# Mutations in a minibinder against urease subunit gamma

The binding site on urease subunit gamma from Acinetobacter baylyi posed a mixed chemical problem: a binder had to cover nonpolar helical surface while accommodating the charged and polar groups of neighboring strands. All structures were modeled, and the effects on binding are estimates that no experiment has checked.

Target sequence: MELNPTEKDKMLIFTAGLVAERRKARGLKLNYPEAVAFISAALLEGARDGMSVAELMHYGTTLLSKSDVMDGVAEMIAEVQVEATFPDGSKLVTVHQPIV

Starting 64-residue minibinder: DEEEEEEELELTPEERRKLRRLRRRFIEMLFLLVVFGEDDEEKLLELWEEFQSYIREVRRKRRQ

This is the structural model for those sequences.
């Protein structure tokens, strides 16, 4: 059985997010792609947990501080966007300036 | 204070197909950089901007 394109995309994000989580748990500061993956995966999981778009937009700003990432990474990430599935359909969730 | 807005875009089949390609490229590069440790963060930023630039283009077409 093959996954559809949306399922493949979510698996890639989730897998990258798990790797980033393990690196953060080891005490490593995250680089740009790791930080994006960490936040993106958390947003997808939050949507699955029943969070609204508005809740996810706030939640996405609580996940990483500047001390969790390498110098300059917070400023590189102006936005993180994921397409998530909600009871009323798929929506694009955008988190502005998630690392402060 | 910047307001965060979420707008549904009405897409043509061609626009939807292009957005899917751009999103996939970004996600695939993200995965490669994180999981396999490839060193091309500049490419990831390029793919992100290409995706966002196209979304902005589609939004402007809808306002005409």
């Amino acid at each position: 059985m093959e996954l559809n394109p949306t399922e493949k995309d979510k698996m890639l994000i989730f897998t990258a997010g798990l790797v980033a989580e393990r690196r953060k748990a080891r005490g490593l500061k995250l680089n740009y792609p790791e930080a994006v993956a960490f936040i993106s995966a958390a947003l997808l999981e939050g949507a699955r947990d029943g969070m609204s778009v508005a809740e996810l937009m706030h939640y996405g700003t609580t996940l990483l501080s500047k001390s969790d990432v390498m110098d300059g990474v917070a400023e590189m990430i102006a936005e993180v966007q994921v397409e998530a599935t909600f009871p009323d359909g798929s929506k694009l969730v955008t988190v502005h300036q998630p690392i402060v | 204070d910047e307001e965060e807005e979420e707008e549904e875009l009405e897409l043509t089949p061609e626009e939807r197909r292009k957005l899917r390609r751009l999103r996939r490229r970004f996600i695939e590069m993200l995965f490669l950089l994180v999981v396999f440790g490839e060193d091309d963060e500049e490419k990831l930023l390029e793919l992100w901007e290409e995706f966002q630039s196209y979304i902005r283009e589609v939004r402007r077409k809808r306002r005409q």

On the binder's second helix, Phe26, Ile27, Leu30, Phe31 and Val34 covered a patch that included target Leu12, Ile13, Ala16, Pro33 and Val36. Its third helix ran past target Tyr32, Met76 and Gln81. Each variant carried binder mutations made in the baseline, the best design up to that point, and was compared with it.

## Tryptophan 48 to histidine, isoleucine 55 to arginine

Together these mutations gave a predicted gain and were kept. On the third helix, Trp48 had rested against target Glu79, Val80 and Gln81, whereas His48 hydrogen-bonded to Glu79, as binder Gln52 now did. Ile55 had only grazed target Gln81, while the longer Arg55 reached target Leu92. Polar side chains may have suited this strand better, although neither mutation was tested alone.

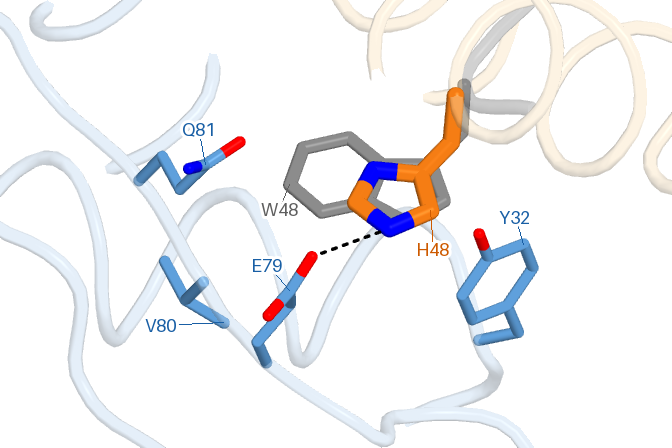
Tryptophan 48 (gray) to histidine (orange), with target Tyr32, Glu79, Val80 and Gln81 (blue). The close-ups each come from a single predicted structure, whose polar contacts are dashed; the text follows the consensus of the predictions, so the two can differ.

## Valine 34 to glutamine, histidine 48 to lysine

Predicted affinity decreased sharply, and the baseline stood. Val34 had nestled among target Ala16, Val19, Pro33 and Glu34, and His48 had bonded to target Glu79, but the variant could not be placed reliably. A longer, polar glutamine plausibly fitted the mostly nonpolar recess poorly, though the lysine may have contributed.

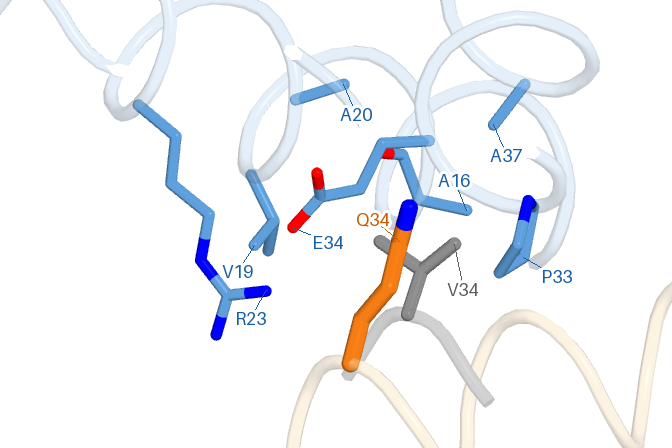
Valine 34 to glutamine, near target Ala16, Val19, Pro33 and Glu34.

## Arginine 16 to tryptophan, phenylalanine 51 to isoleucine

This pair increased predicted affinity and became the baseline. On the second helix, Arg16 had lacked a stable partner, but Trp16 lay against target Glu83, Ser90, Lys91 and Leu92. Its broad ring may have outweighed the change at binder position 51, which gave up target Leu92 and only brushed Gln81. Binder Arg55 formed a salt bridge to target Glu79 as His48 lost its hydrogen bond there.

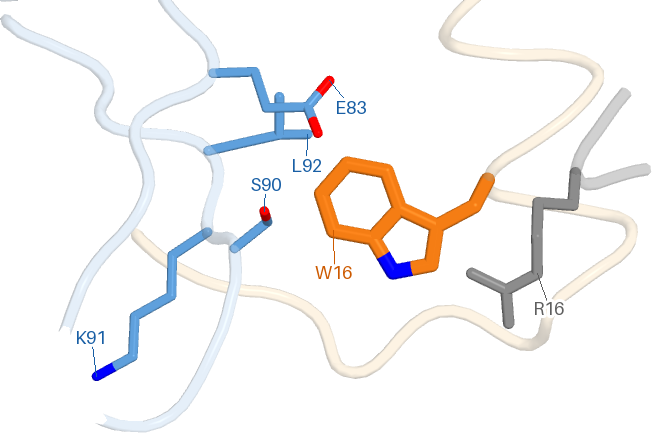
Arginine 16 to tryptophan, with target Glu83, Ser90, Lys91 and Leu92.

## Glutamate 6 to aspartate, glutamate 14 to alanine

Predicted affinity was essentially unchanged, so neither mutation was retained. These positions, on the first and second helices respectively, made no lasting target contact before or after.

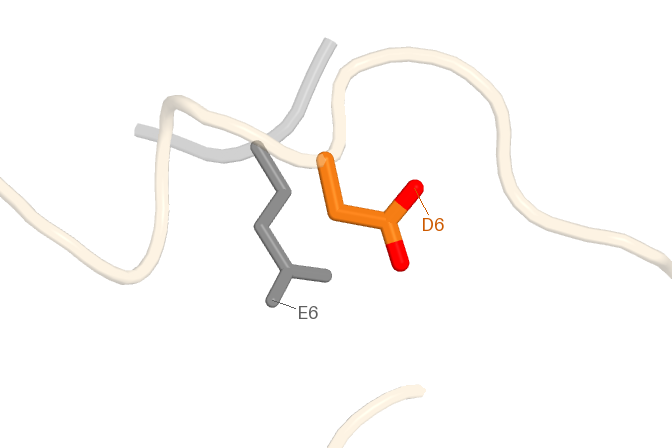
Glutamate 6 to aspartate, with no target residue nearby.

## Glutamate 6 to aspartate, methionine 29 to lysine

The prediction was again neutral, leaving the baseline in place. Asp6 now skimmed target Val53 and Met57, while binder position 29 stayed off the interface. Binder Glu5 gained hydrogen bonds to target His96 but approached the like-charged Glu79, which lost its salt bridge; these effects may have canceled.

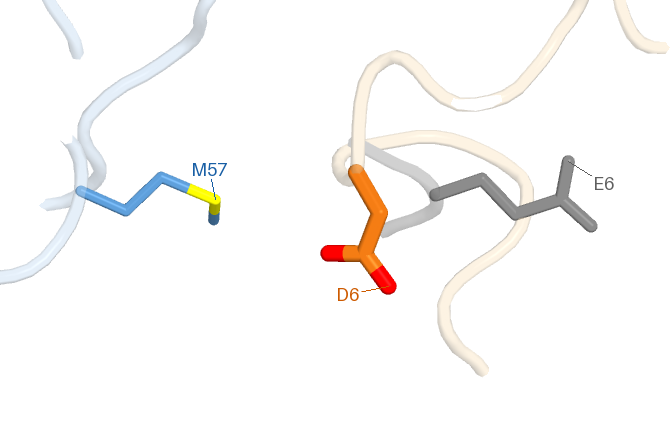
Glutamate 6 to aspartate near target Met57, with the old binder overlaid on the new pose.

## Leucine 47 to phenylalanine, tyrosine 54 to histidine

A predicted loss followed, and the variant was dropped. Neither third-helix position engaged the target in either form, yet the salt bridge from binder Arg24 to target Asp9 disappeared. The effect may have been indirect, through altered packing of the binder's helices.

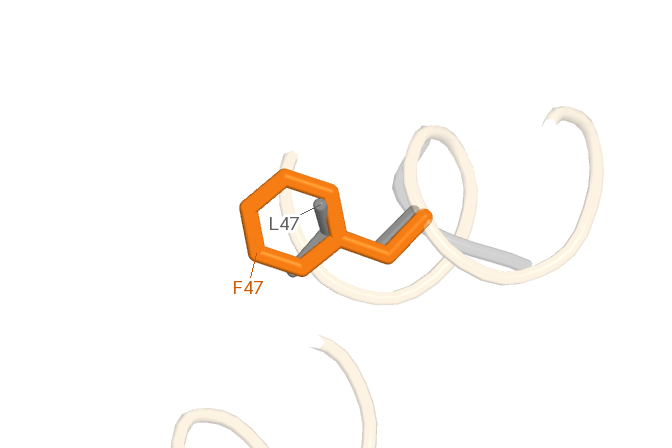
Leucine 47 to phenylalanine, with no target residue nearby.

## Valine 34 to tyrosine, glutamate 41 to isoleucine

The predicted loss was large, and both mutations were discarded. No dependable model of the complex emerged. Tyrosine was probably too bulky for valine's recess by target Ala16 and Val19, although replacing Glu41, which had leaned on target Tyr32 and Pro33, could also have mattered.

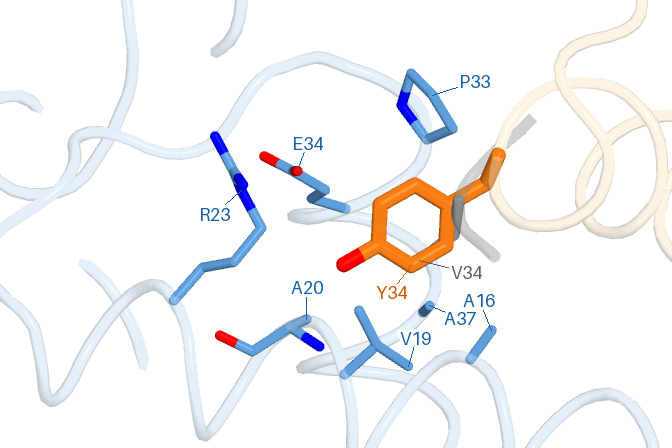
Valine 34 to tyrosine, near target Ala16, Val19, Pro33 and Glu34.

## Glutamate 6 to aspartate, leucine 9 to valine, arginine 24 to histidine

Predicted affinity held level, and the baseline remained. His24 replaced arginine's salt bridge to target Asp9 with a hydrogen bond, suggesting that either could satisfy the carboxylate. Binder positions 6 and 9 had no persistent target partners before or after.

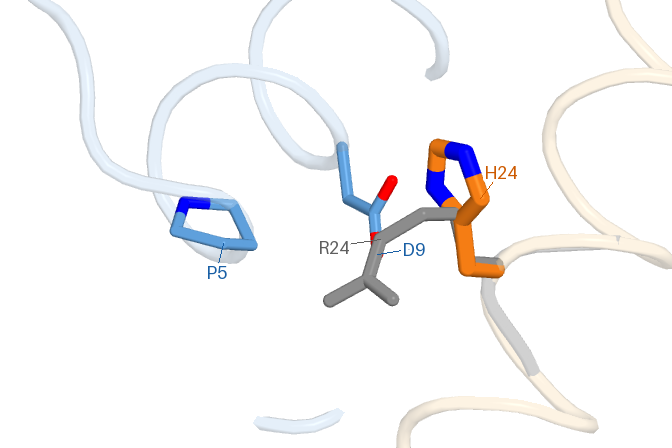
Arginine 24 to histidine, with target Pro5 and Asp9.

## Glutamate 3 to alanine, arginine 24 to histidine, leucine 30 to methionine

A slight predicted gain carried all three mutations into the baseline. Met30 kept leucine's contacts with target Pro33, Val36 and Ala37 and also reached Ile13. His24 again bonded to target Asp9, and binder position 3 remained unengaged. The longer, flexible methionine may have filled the nonpolar patch more fully, but its contribution was not isolated.

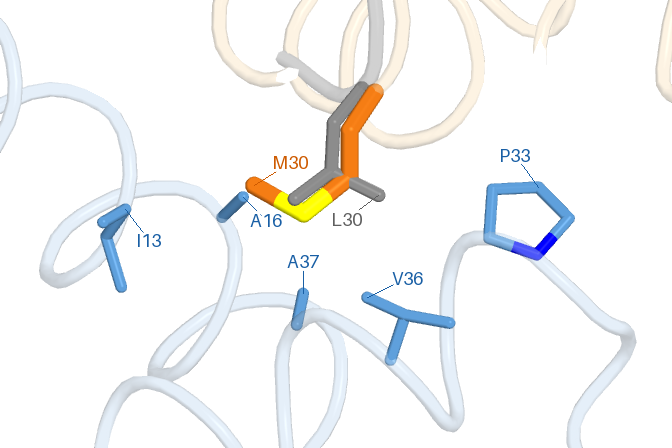
Leucine 30 to methionine, among target Ile13, Pro33, Val36 and Ala37.

## Glutamate 41 to proline, leucine 47 to phenylalanine, tyrosine 54 to histidine

This combination decreased predicted affinity and was set aside. Pro41 retained contact with target Tyr32 but exchanged Pro33 for Met76, which binder Leu45 no longer touched. Binder positions 47 and 54 stayed off the interface, but their mutations had already produced a predicted loss, so proline could not be singled out.

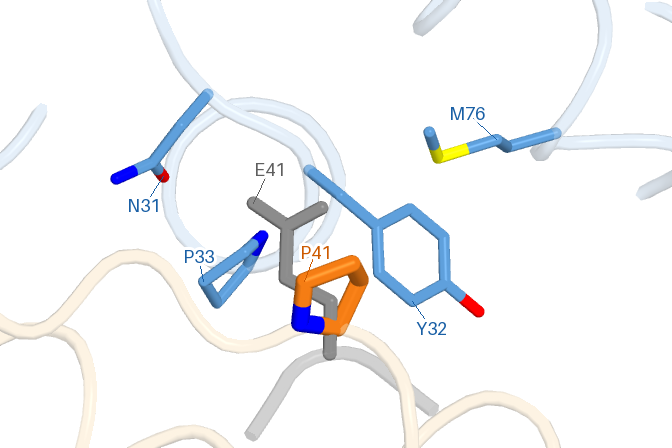
Glutamate 41 to proline, with target Asn31, Tyr32, Pro33 and Met76.

## Leucine 47 to phenylalanine, tyrosine 54 to histidine, in the updated baseline

Without the proline, the pair still gave a predicted loss and was not kept. Neither position contacted the target steadily, but binder Arg23 parted from target Val82, and binder His48 from target Glu79, again suggesting an indirect effect.

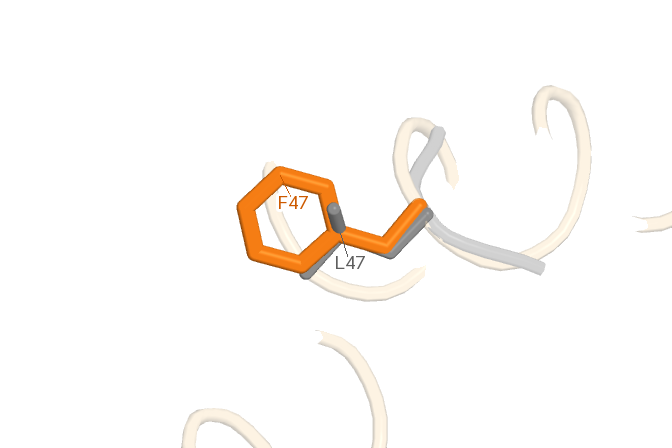
Leucine 47 to phenylalanine, with no target residue close enough to show.

## Glutamate 6 to aspartate, leucine 47 to phenylalanine

Predicted affinity decreased slightly, so the baseline stayed. Asp6 lost glutamate's glancing contact with target Met57, and Phe47, like leucine, had no target partner. Binder Glu41 and His48 slipped from target Tyr32 and Glu79, respectively. Since Asp6 had appeared in neutral variants, Phe47 was the likelier cause.

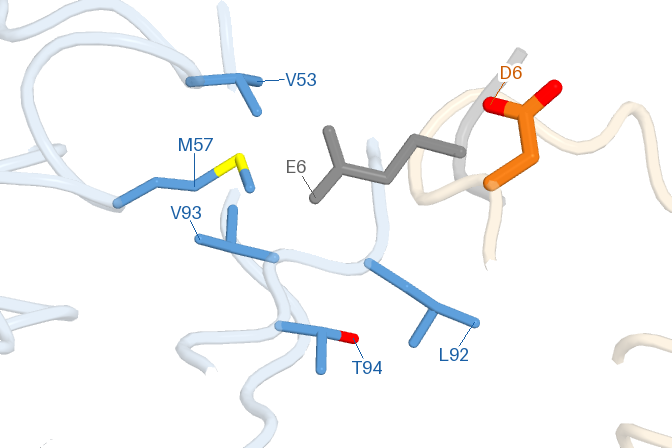
Glutamate 6 to aspartate, near target Val53, Met57 and Thr94.

## Glutamate 28 to valine, tyrosine 54 to histidine, valine 58 to alanine

The result was a predicted loss, and nothing was carried forward. Binder position 28 still just brushed target Leu12, and positions 54 and 58 remained out of contact, but binder Gln52 lost its hydrogen bond to target Gln81. His54 had accompanied earlier predicted losses, implicating it without a direct explanation from the contacts.

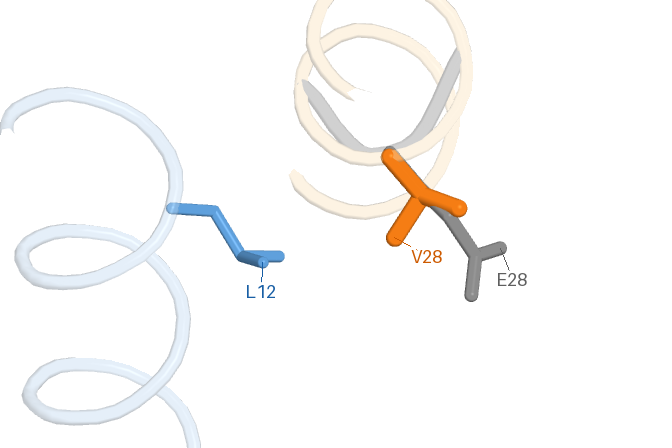
Glutamate 28 to valine, beside target Leu12.

## Glutamate 6 to aspartate, glutamate 14 to alanine, phenylalanine 26 to tyrosine

Predicted affinity scarcely moved, and the baseline was retained. Tyr26 met target Val36 as phenylalanine had, and binder position 14 stayed free. Asp6 moved closer to target Met57 and hydrogen-bonded to Thr94, without evident benefit.

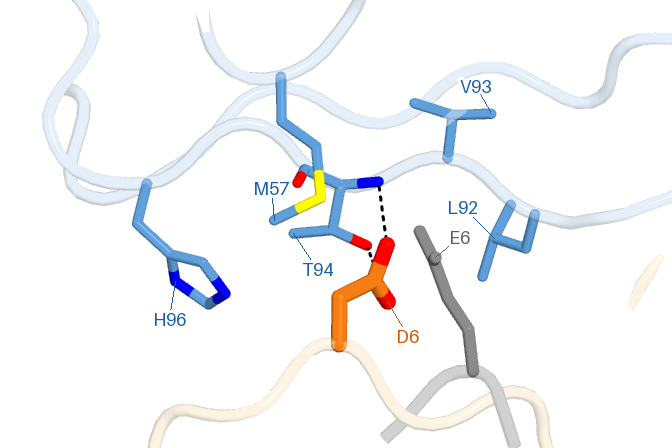
Glutamate 6 to aspartate near target Met57 and Thr94, with the old binder overlaid on the new pose.

## Glutamate 2 to serine, glutamate 6 to serine, histidine 24 to arginine

These mutations made no appreciable predicted difference and were not adopted. Arg24 restored the salt bridge to target Asp9. Ser2 newly touched target His96, and Ser6 bonded to the backbone of target Leu92, so extra first-helix contacts again appeared to count for little.

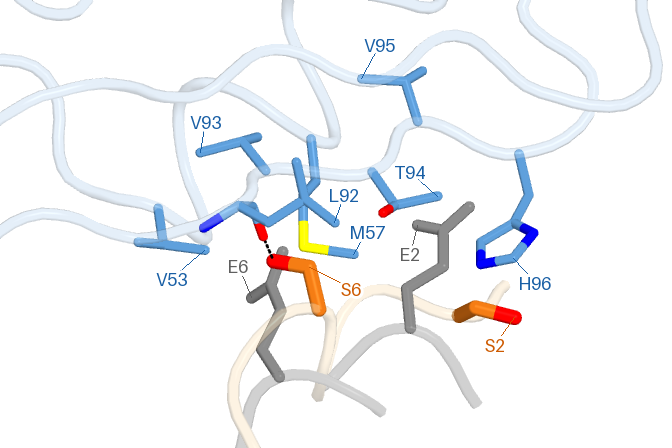
Glutamates 2 and 6 to serine, near target Leu92, Val93, Thr94 and His96.

## The resulting design

The best design combined tryptophan 48 to histidine, isoleucine 55 to arginine, arginine 16 to tryptophan, phenylalanine 51 to isoleucine, glutamate 3 to alanine, arginine 24 to histidine and leucine 30 to methionine. It had a confidently modeled interface and a large predicted gain over the start.

Final sequence: DEAEEEEELELTPEEWRKLRRLRHRFIEMMFLLVVFGEDDEEKLLELHEEIQSYRREVRRKRRQ

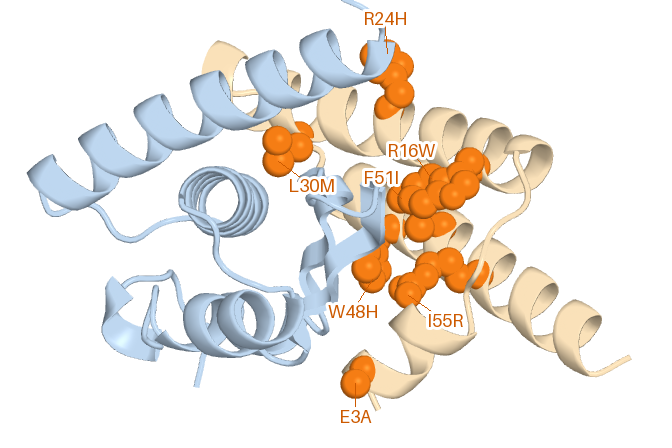
The final complex, with the target pale blue, the binder pale orange and mutated side chains as orange spheres.

The predictions favored nonpolar side chains at binder positions 27, 30, 31 and 34 against the target's helices, with flexible methionine at 30, compact valine at 34 and an aromatic ring nearby at 26. Binder Leu44 and Leu45 covered target Tyr32. At the strands, they favored a broad ring at binder position 16 and polar or basic residues at 48, 52 and 55 facing target Glu79 and Gln81, although these preferences came from combined mutations. Either histidine or arginine served at binder position 24, opposite target Asp9.

The predictions disfavored variants with larger, more polar residues at binder position 34, and those replacing Tyr54 with histidine or, more mildly, Leu47 with phenylalanine, even though those two lay outside the interface. Adding contacts from the first helix brought no predicted gain.